# Substitutions in a minibinder against a Caenorhabditis C6 domain protein

The starting design is a 66-residue helical minibinder that rests its first helix and the preceding loop against a C6 domain-containing protein from Caenorhabditis. All structures and binding outcomes here are computed, not measured.

Target sequence: MRILILLFPFLARFSDTCAPTRSATPIVCACATSEVALLYRIDGSEGGAEAIQPLGAVTQSDANNCPTTYSITCPAPADNPTAPVSYIFQDQLSGPIVGVDVINLNCTDGNWLYLDAQNGQSLVVSVSCQWAPP

Starting design: QYKFERYDSPDPRETALAMKIYLGPARKILRERGGSPADEALLAQIERAVDDGDPDAFYELLEKIQ

Computed backbone of the complex, before any changes:
């Protein structure tokens, strides 16, 4: 029985290589949470209101993980969990927003907008929080 | 540029909070006007309305600085 050592037929194997052709191009989101400054406002204490650090979280995203809803909370102090809190925007034109547990900012045309029942949509570029100790 | 739009709430704690938030800006405006004796008297009245929890007096006084 012949033992044929064929040196060259073993090199004729076809290897289909699925080269990964993934583009690493980053997706540019229309809105970024860094466009809203979360400010600890100290100077409000002159009125007897005290500052609370605002907390932000993305609560809705699109299929590309781009944020579409940015929710901001003024957390009531742990020792006064039912105390009313207020949200204050950069221009203060709509006044303090009181009596809500969270504000939701919606990404529209690359801007973070708050829907105010009285004033319609408002551009938001900063949020601060205040409360008044008893 | 401050706008002192009256905030009405059936919860008196929310009404009081809104007044206290407005009091800081009100002090700033009156002090930037040079701090005259009339402005200091007005500020003392505004502060008393906040301490008394009297939104009618507070917002009436705020009209004098707008």
């Amino acid at each position: 029985m012949r033992i044929l050592i064929l040196l060259f037929p073993f090199l004729a194997r076809f290897s289909d290589t699925c080269a990964p052709t993934r583009s690493a191009t980053p997706i540019v989101c229309a809105c970024a949470t860094s466009e809203v400054a979360l400010l600890y406002r100290i100077d409000g204490s002159e009125g007897g209101a005290e500052a609370i650090q605002p907390l932000g979280a993305v609560t809705q995203s699109d299929a590309n993980n781009c944020p579409t809803t940015y929710s901001i909370t003024c957390p009531a102090p742990a020792d006064n969990p039912t105390a009313p809190v207020s949200y204050i925007f950069q221009d203060q034109l709509s006044g303090p927003i009181v009596g809500v547990d969270v504000i939701n900012l919606n990404c529209t045309d690359g801007n973070w907008l708050y829907l105010d029942a009285q004033n319609g949509q408002s551009l938001v570029v900063s949020v601060s929080c205040q409360w008044a100790p008893p | 540029q401050y706008k002192f739009e009256r905030y009405d709430s059936p919860d008196p704690r929310e009404t009081a909070l809104a007044m206290k938030i407005y009091l800081g800006p009100a002090r700033k405006i009156l002090r930037e006007r040079g701090g005259s004796p009339a402005d200091e008297a007005l500020l003392a009245q505004i502060e008393r309305a906040v301490d008394d929890g009297d939104p009618d007096a507070f917002y009436e006084l705020l009209e004098k600085i707008q």

In that helix, Glu14, Leu17, Ile21 and Tyr22 cover a largely nonpolar target surface that includes Pro84, Ile88, Pro96 and Val98. On either side, the binder's Arg13 hydrogen-bonds to the target's Thr82 backbone, while Arg27 and Arg31 engage the target's Glu46. Each mutant is compared with the parent sequence, meaning the best design so far. Substitutions always refer to the binder.

## Tyr2Leu, Lys3Tyr, Arg13Gln and Lys20Pro

Is the mutant with Tyr2Leu, Lys3Tyr, Arg13Gln and Lys20Pro predicted to improve on the parent sequence? No, it is a large step backward, with no reliable bound structure. Tyr2 and Lys3 ordinarily touch the target's Gln92 and Leu93, and Lys20 its Gly47 and Ala132. Proline may distort the binding helix, and glutamine may fall short of the target's Thr82.

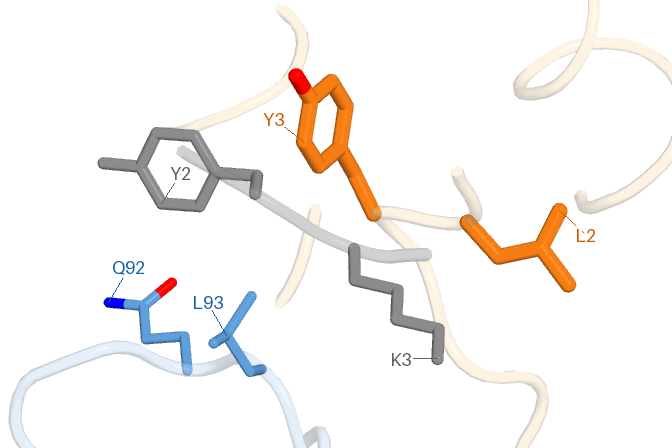
Lys3Tyr and Tyr2Leu are overlaid on the parent's pose near Gln92 and Leu93, with old side chains gray, new ones orange and target residues blue. In every panel, a dashed line is a polar contact in that particular model; the discussion ignores those that don't recur across predictions.

## Gln1His, Lys3Phe, Arg13Val and Arg27Tyr

Would Gln1His, Lys3Phe, Arg13Val and Arg27Tyr be worth keeping? No, predicted binding declines sharply, and the binder's placement becomes uncertain. The first two alter the loop beside the target's Leu93. The others remove arginines that hydrogen-bond to the target backbone at Thr82 and Glu46, plausibly the greater cost.

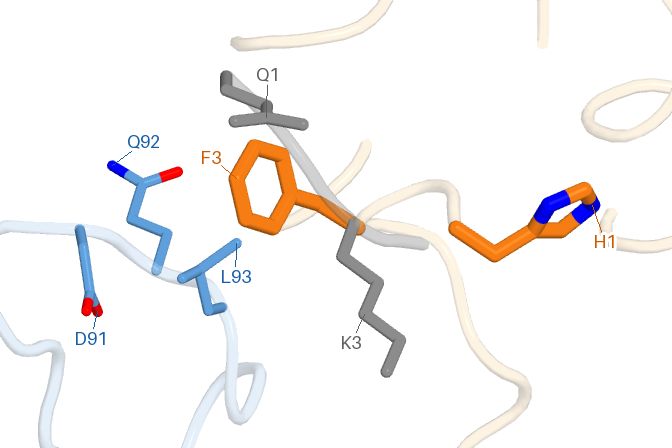
Lys3Phe and Gln1His are overlaid on the parent's pose beside the target's Asp91, Gln92 and Leu93.

## Glu14Met and Arg27Phe

Is predicted binding preserved, improved or reduced following Glu14Met and Arg27Phe? It is greatly reduced, and no dependable complex emerges. Methionine might seem suited to Glu14's place against the target's Pro84 and Val98, but phenylalanine cannot replace Arg27's hydrogen bond to the target's Glu46. Either substitution could be responsible.

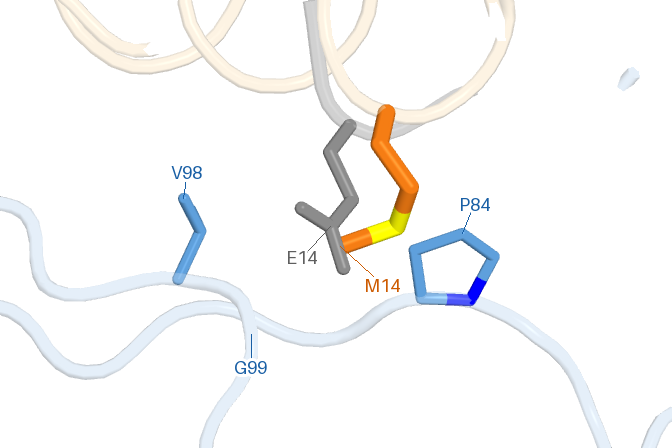
Glu14Met is shown with the target's Pro84, Val98 and Gly99.

## Arg13His and Glu14Leu

Is the Arg13His and Glu14Leu mutant expected to be an improvement? No, it falls far behind, without a credible binding position. Both original residues lean on the target's Pro84. Histidine is shorter than arginine and mostly uncharged, so it may miss the target's Thr82, while leucine puts a branched, nonpolar group where a carboxylate sat.

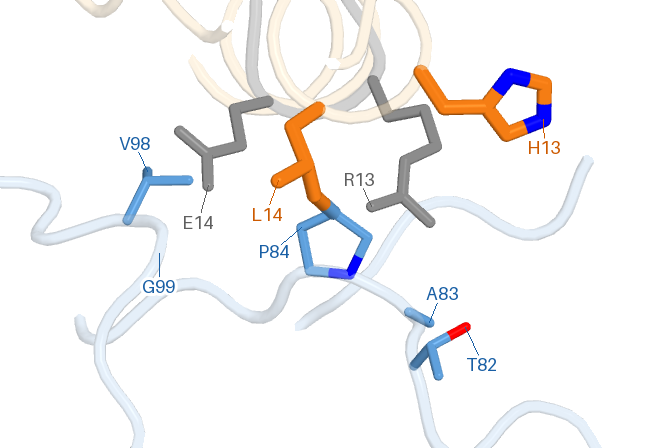
Glu14Leu and Arg13His appear with the target's Thr82, Pro84, Val98 and Gly99.

## Ala18Val and Arg27Lys

If Ala18Val and Arg27Lys were adopted, would they be worth keeping? Yes, predicted binding improves greatly. Ala18 only grazes the target's Pro96, whereas the larger valine sits against it, probably filling a nonpolar gap. Lys27 retains arginine's charge and its hydrogen bond to the target's Glu46 backbone. The binder's Tyr7 loses its hydrogen bond to the target's Val98. The credit cannot be divided, and both substitutions enter the parent sequence.

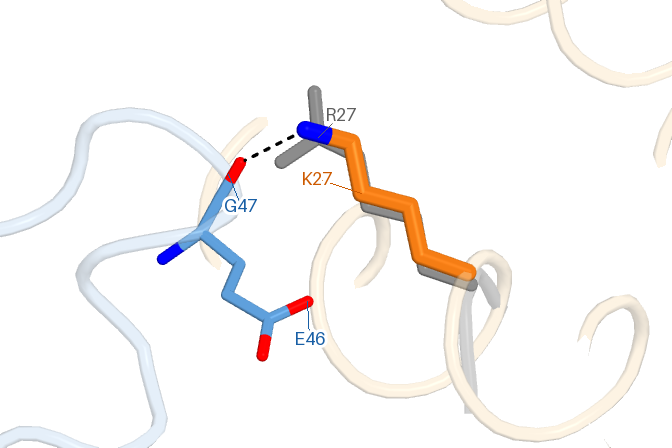
Arg27Lys is shown beside the target's Glu46 and Gly47.

## Glu5Pro and Tyr7Lys

Do Glu5Pro and Tyr7Lys preserve, improve or reduce predicted binding? They improve it. Glu5 has no lasting target contact, but proline nestles against the target's Ser94 and Gly95 and may stiffen the binder's loop. Position 7 moves from the target's Val98 to Gly95. The binder's Val18 now reaches Val98, and Glu14 gains a hydrogen bond to the target's Gly99 backbone. Glu14 and Lys20 lose contact with the target's Pro84 and Gly48, respectively. Both substitutions are carried forward.

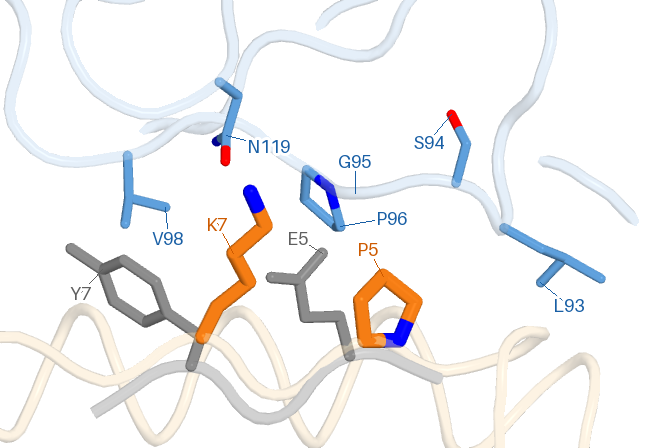
Tyr7Lys and Glu5Pro are shown along the target's Ser94, Gly95, Pro96 and Val98.

## Tyr2Met and Lys20Arg

Are Tyr2Met and Lys20Arg predicted to improve on the parent sequence? No, the two designs are roughly equal. Neither tyrosine nor methionine at position 2 holds a contact. Lys20 now only brushes the target, and arginine adds a hydrogen bond to the target's Gly47 backbone, perhaps too exposed to water to matter. The parent sequence stays.

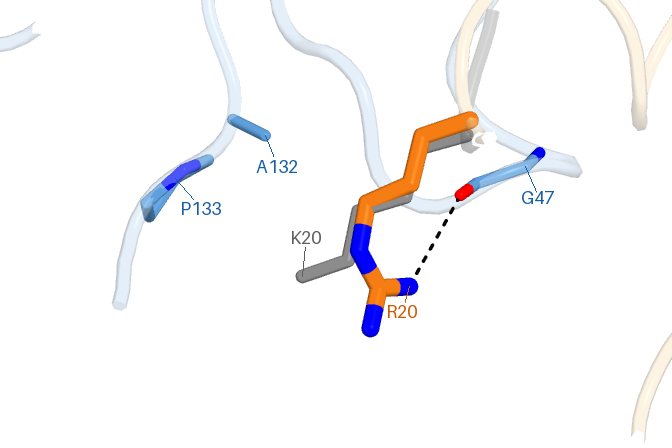
Lys20Arg appears with the target's Gly47, Ala132 and Pro133.

## Lys7Leu, Leu17Ala, Lys20Phe and Tyr22Arg

Would Lys7Leu, Leu17Ala, Lys20Phe and Tyr22Arg be worth adopting? No, expected binding drops steeply, leaving no trustworthy arrangement. Leu17 spans the target's Pro84, Val85, Ser86, Trp131 and Ala132, so alanine probably leaves a cavity. The mutant also gives up Tyr22's ring against the target's Pro96 and replaces two lysines with hydrophobic residues, which obscures the cause.

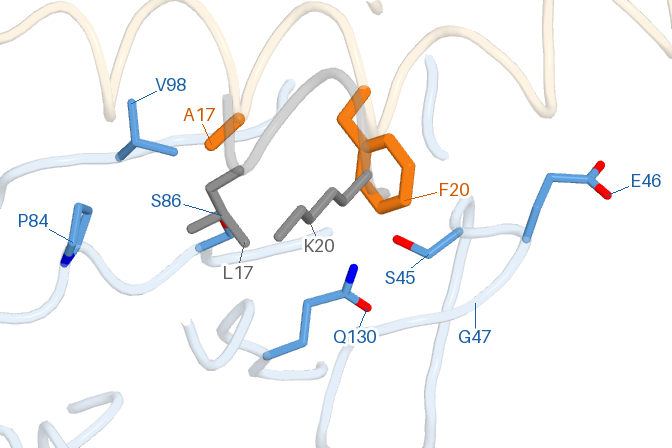
Leu17Ala and Lys20Phe are shown with target residues including Gly47, Pro84, Ser86 and Gln130.

## Lys7Tyr and Tyr22His

Is modelled binding preserved, improved or reduced after Lys7Tyr and Tyr22His? It is reduced. The restored tyrosine leaves the target's Gly95 for Val98, and the binder's Glu14 returns to the target's Pro84, losing its hydrogen bond to Gly99. This reversal suggests that lysine at position 7 permits that bond. His22 still meets the target's Pro96, though its smaller, more polar ring may also contribute to the decline.

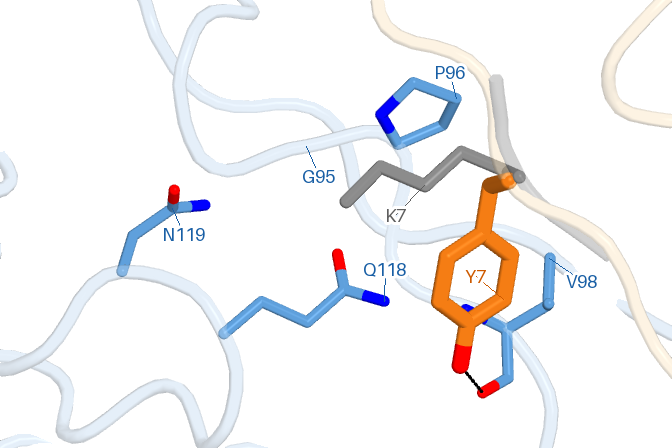
Lys7Tyr is shown near the target's Gly95, Pro96 and Val98.

## Phe4Tyr, Leu17Met, Lys20Glu and Lys28Glu

Is the mutant with Phe4Tyr, Leu17Met, Lys20Glu and Lys28Glu a predicted improvement? No, it is much worse. Tyr4 gains contact with the target's Leu93 and position 28 stays clear, but Met17 loses the target's Trp131 and Ala132. Glu20 lies near the target's Glu46, where like charges may repel.

The helix appears to shift. The binder's Gly24 and Pro25 meet the target's Gly44, Leu23 leaves the target's Gly47, and Lys27 trades its backbone hydrogen bond for a salt bridge with Glu46. These new contacts evidently do not compensate.

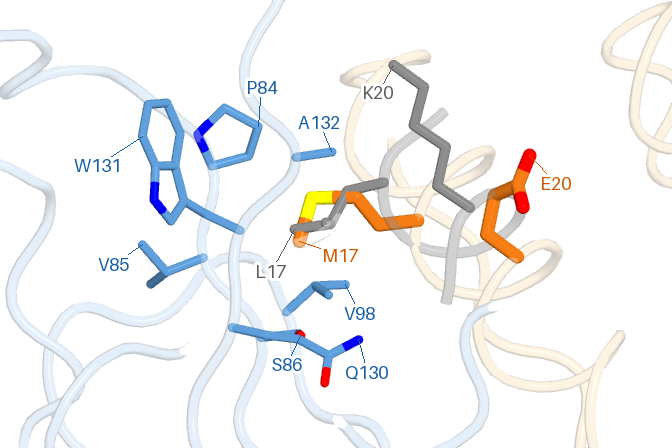
Leu17Met and Lys20Glu appear with target residues including Pro84, Ser86, Trp131 and Ala132.

## Lys3Trp and Gly24Lys

Would Lys3Trp and Gly24Lys be worth keeping? No, computed binding declines heavily, and the model cannot place the binder with confidence. Lys3 only skims the target's Leu93, and Gly24 the target's Ser45 to Gly47, so lost contacts explain little. Added bulk may be the problem, particularly where glycine allows the helix a close approach.

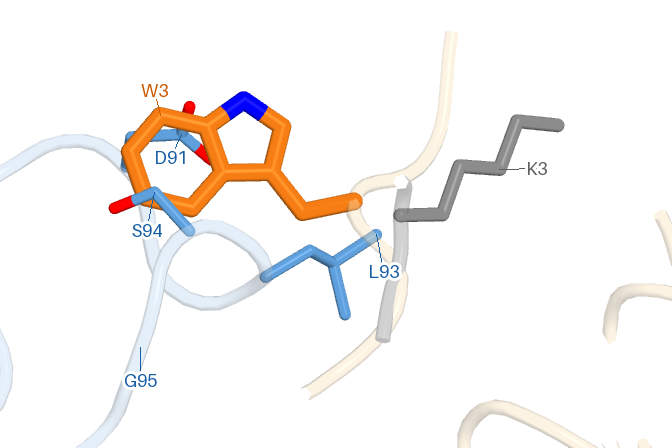
Lys3Trp is overlaid on the parent's pose near the target's Asp91, Leu93, Ser94 and Gly95.

## Lys3Gly and Leu17Lys

Following Lys3Gly and Leu17Lys, is predicted binding preserved, improved or reduced? It is strongly reduced, with no convincing complex. Glycine removes only a marginal contact with the target's Leu93, though it may loosen the loop. Lysine at position 17 is the likelier cause, since it puts a charge where leucine fits between the target's Val85 and Trp131.

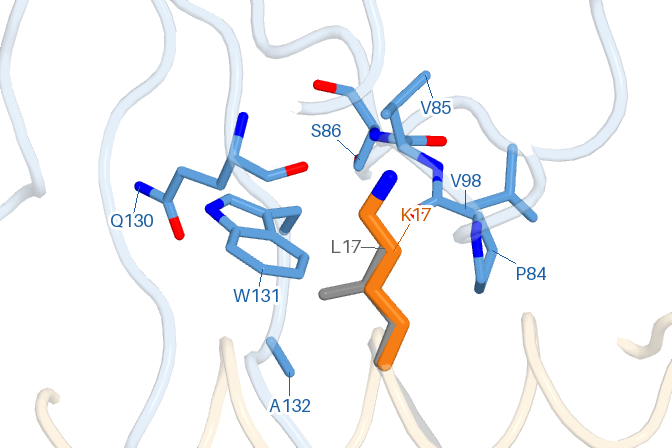
Leu17Lys is overlaid on the parent's pose among target residues including Pro84, Val85, Trp131 and Ala132.

## Pro5Leu, Glu14Asp, Leu17Asn and Lys27Tyr

Are Pro5Leu, Glu14Asp, Leu17Asn and Lys27Tyr expected to improve on the parent sequence? No, they are a major setback, and the bound position is unresolved. Leucine relaxes the loop beside the target's Ser94, and aspartate may be too short to reach the target's Gly99. Asparagine makes Leu17's central contact polar, while tyrosine removes the positive charge of Lys27 beside the target's Glu46.

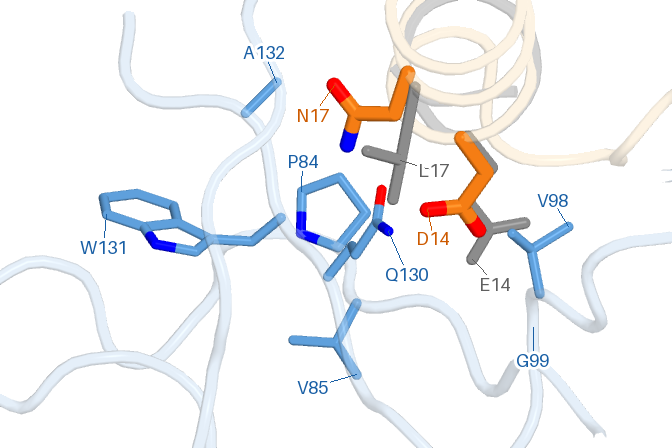
Leu17Asn and Glu14Asp are overlaid on the parent's pose near the target's Pro84, Val98, Gly99 and Trp131.

## Lys3Arg, Lys7Ala, Arg13Phe and Leu17Val

If Lys3Arg, Lys7Ala, Arg13Phe and Leu17Val were adopted, would they help? No, predicted binding falls markedly, and no reliable placement is found. Lys3Arg is conservative, but alanine shortens the side chain touching the target's Gly95, and phenylalanine cannot donate Arg13's hydrogen bond to the target's Thr82. Valine, though nonpolar, probably lacks Leu17's reach.

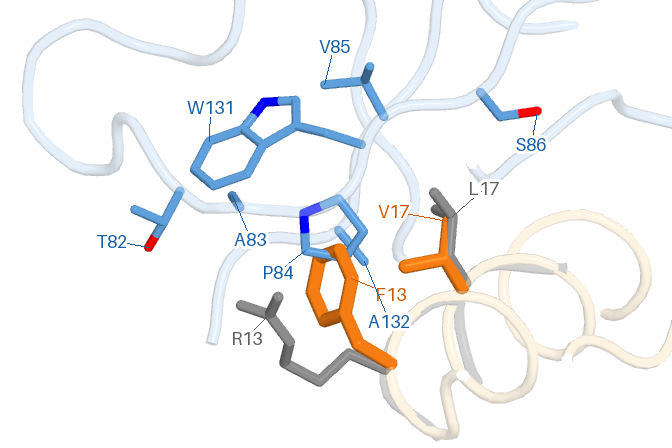
Leu17Val and Arg13Phe are overlaid on the parent's pose near the target's Thr82, Pro84, Ser86 and Trp131.

## Ala16Arg, Pro25Val, Gln45Arg and Ile65Val

Is predicted binding preserved, improved or reduced by Ala16Arg, Pro25Val, Gln45Arg and Ile65Val? It is improved. Ala16 has no persistent contact, whereas the long arginine hydrogen-bonds to the target's Pro133 backbone. Val25, like proline, only grazes the target around Asp43, but may make the helix more regular. Positions 45 and 65, in the other helices, make no steady contact. Contact with the target's Pro84 passes from Leu17 to Glu14. Arg16 is a plausible but unproven source of the gain, and all four join the parent sequence.

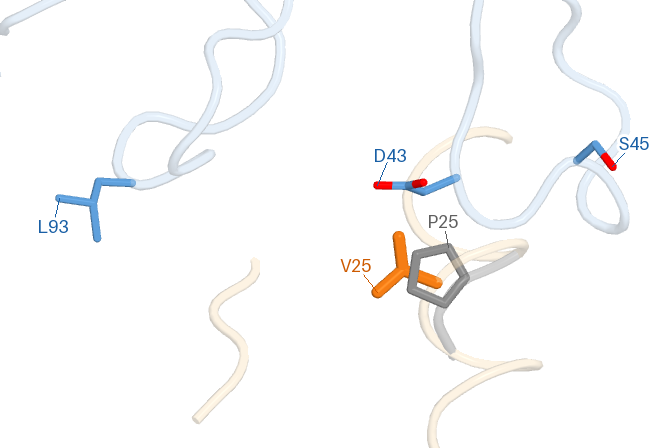
Pro25Val is shown with the target's Asp43, Ser45 and Leu93.

## Arg13Phe, Lys20Asp, Gly24Arg and Lys27Pro

Is the mutant with Arg13Phe, Lys20Asp, Gly24Arg and Lys27Pro predicted to be better? No, it is far worse and has no well-defined bound structure. It removes the side chains that hydrogen-bond to the target's Thr82 and Glu46. Aspartate also brings negative charge toward that acidic loop, Arg24 may crowd it, and proline may kink the binder's helix.

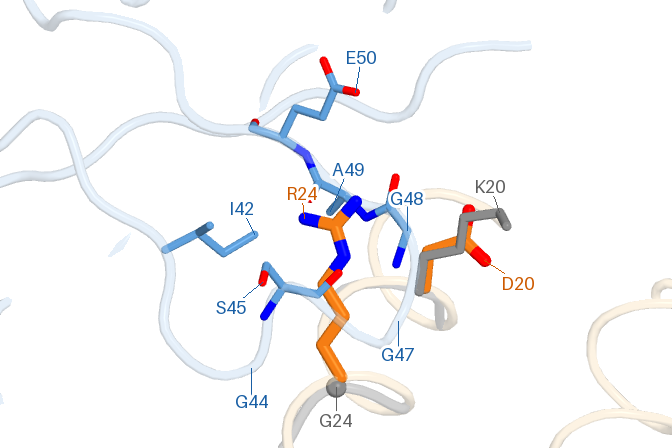
Gly24Arg and Lys20Asp are overlaid on the parent's pose near the target's Gly44, Ser45, Gly47 and Gly48.

## What this target wants from a binder

The best design carries Glu5Pro, Tyr7Lys, Ala16Arg, Ala18Val, Pro25Val, Arg27Lys, Gln45Arg and Ile65Val. It is predicted to bind far better than the starting design, with a confidently modelled interface.

Final design: QYKFPRKDSPDPRETRLVMKIYLGVAKKILRERGGSPADEALLARIERAVDDGDPDAFYELLEKVQ

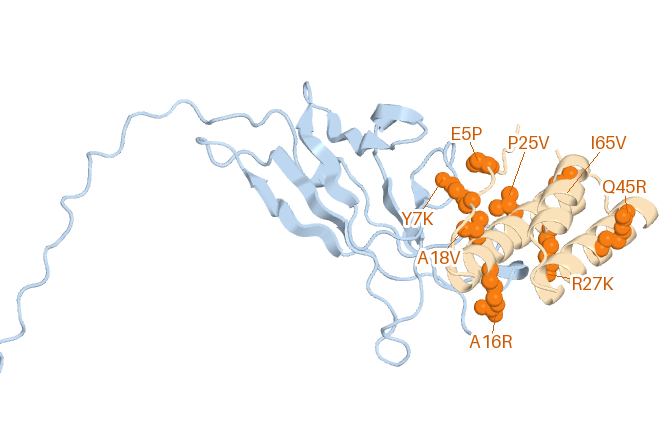
The whole final complex shows the target in pale blue and the binder in pale orange, with side chains that differ from the start as orange spheres.

The predictions favor a close-fitting hydrophobic center on the binder's first helix. Leu17 lies against the target's Val85, Ser86 and Gln130 to Ala132, while Val18, Ile21 and Tyr22 surround the target's Pro96. In the binder's loop, Pro5 and Lys7 follow the target's Ser94 and Gly95, with Lys7 hydrogen-bonding to the Ser94 backbone in the final model.

Around this center, they favor long polar side chains that reach the target's backbone: Arg13 to Thr82, Glu14 to Gly99, Arg16 to Pro133 and Lys27 to Glu46. The binder's Arg31 adds a salt bridge with Glu46, and position 20 accepts lysine or arginine.

Since substitutions always come in groups, the warnings are inferences. The predictions argue against replacing Arg13, Glu14 or Leu17, placing acids at position 20, enlarging Gly24, putting aromatic rings at position 27, or introducing proline at position 20 or 27.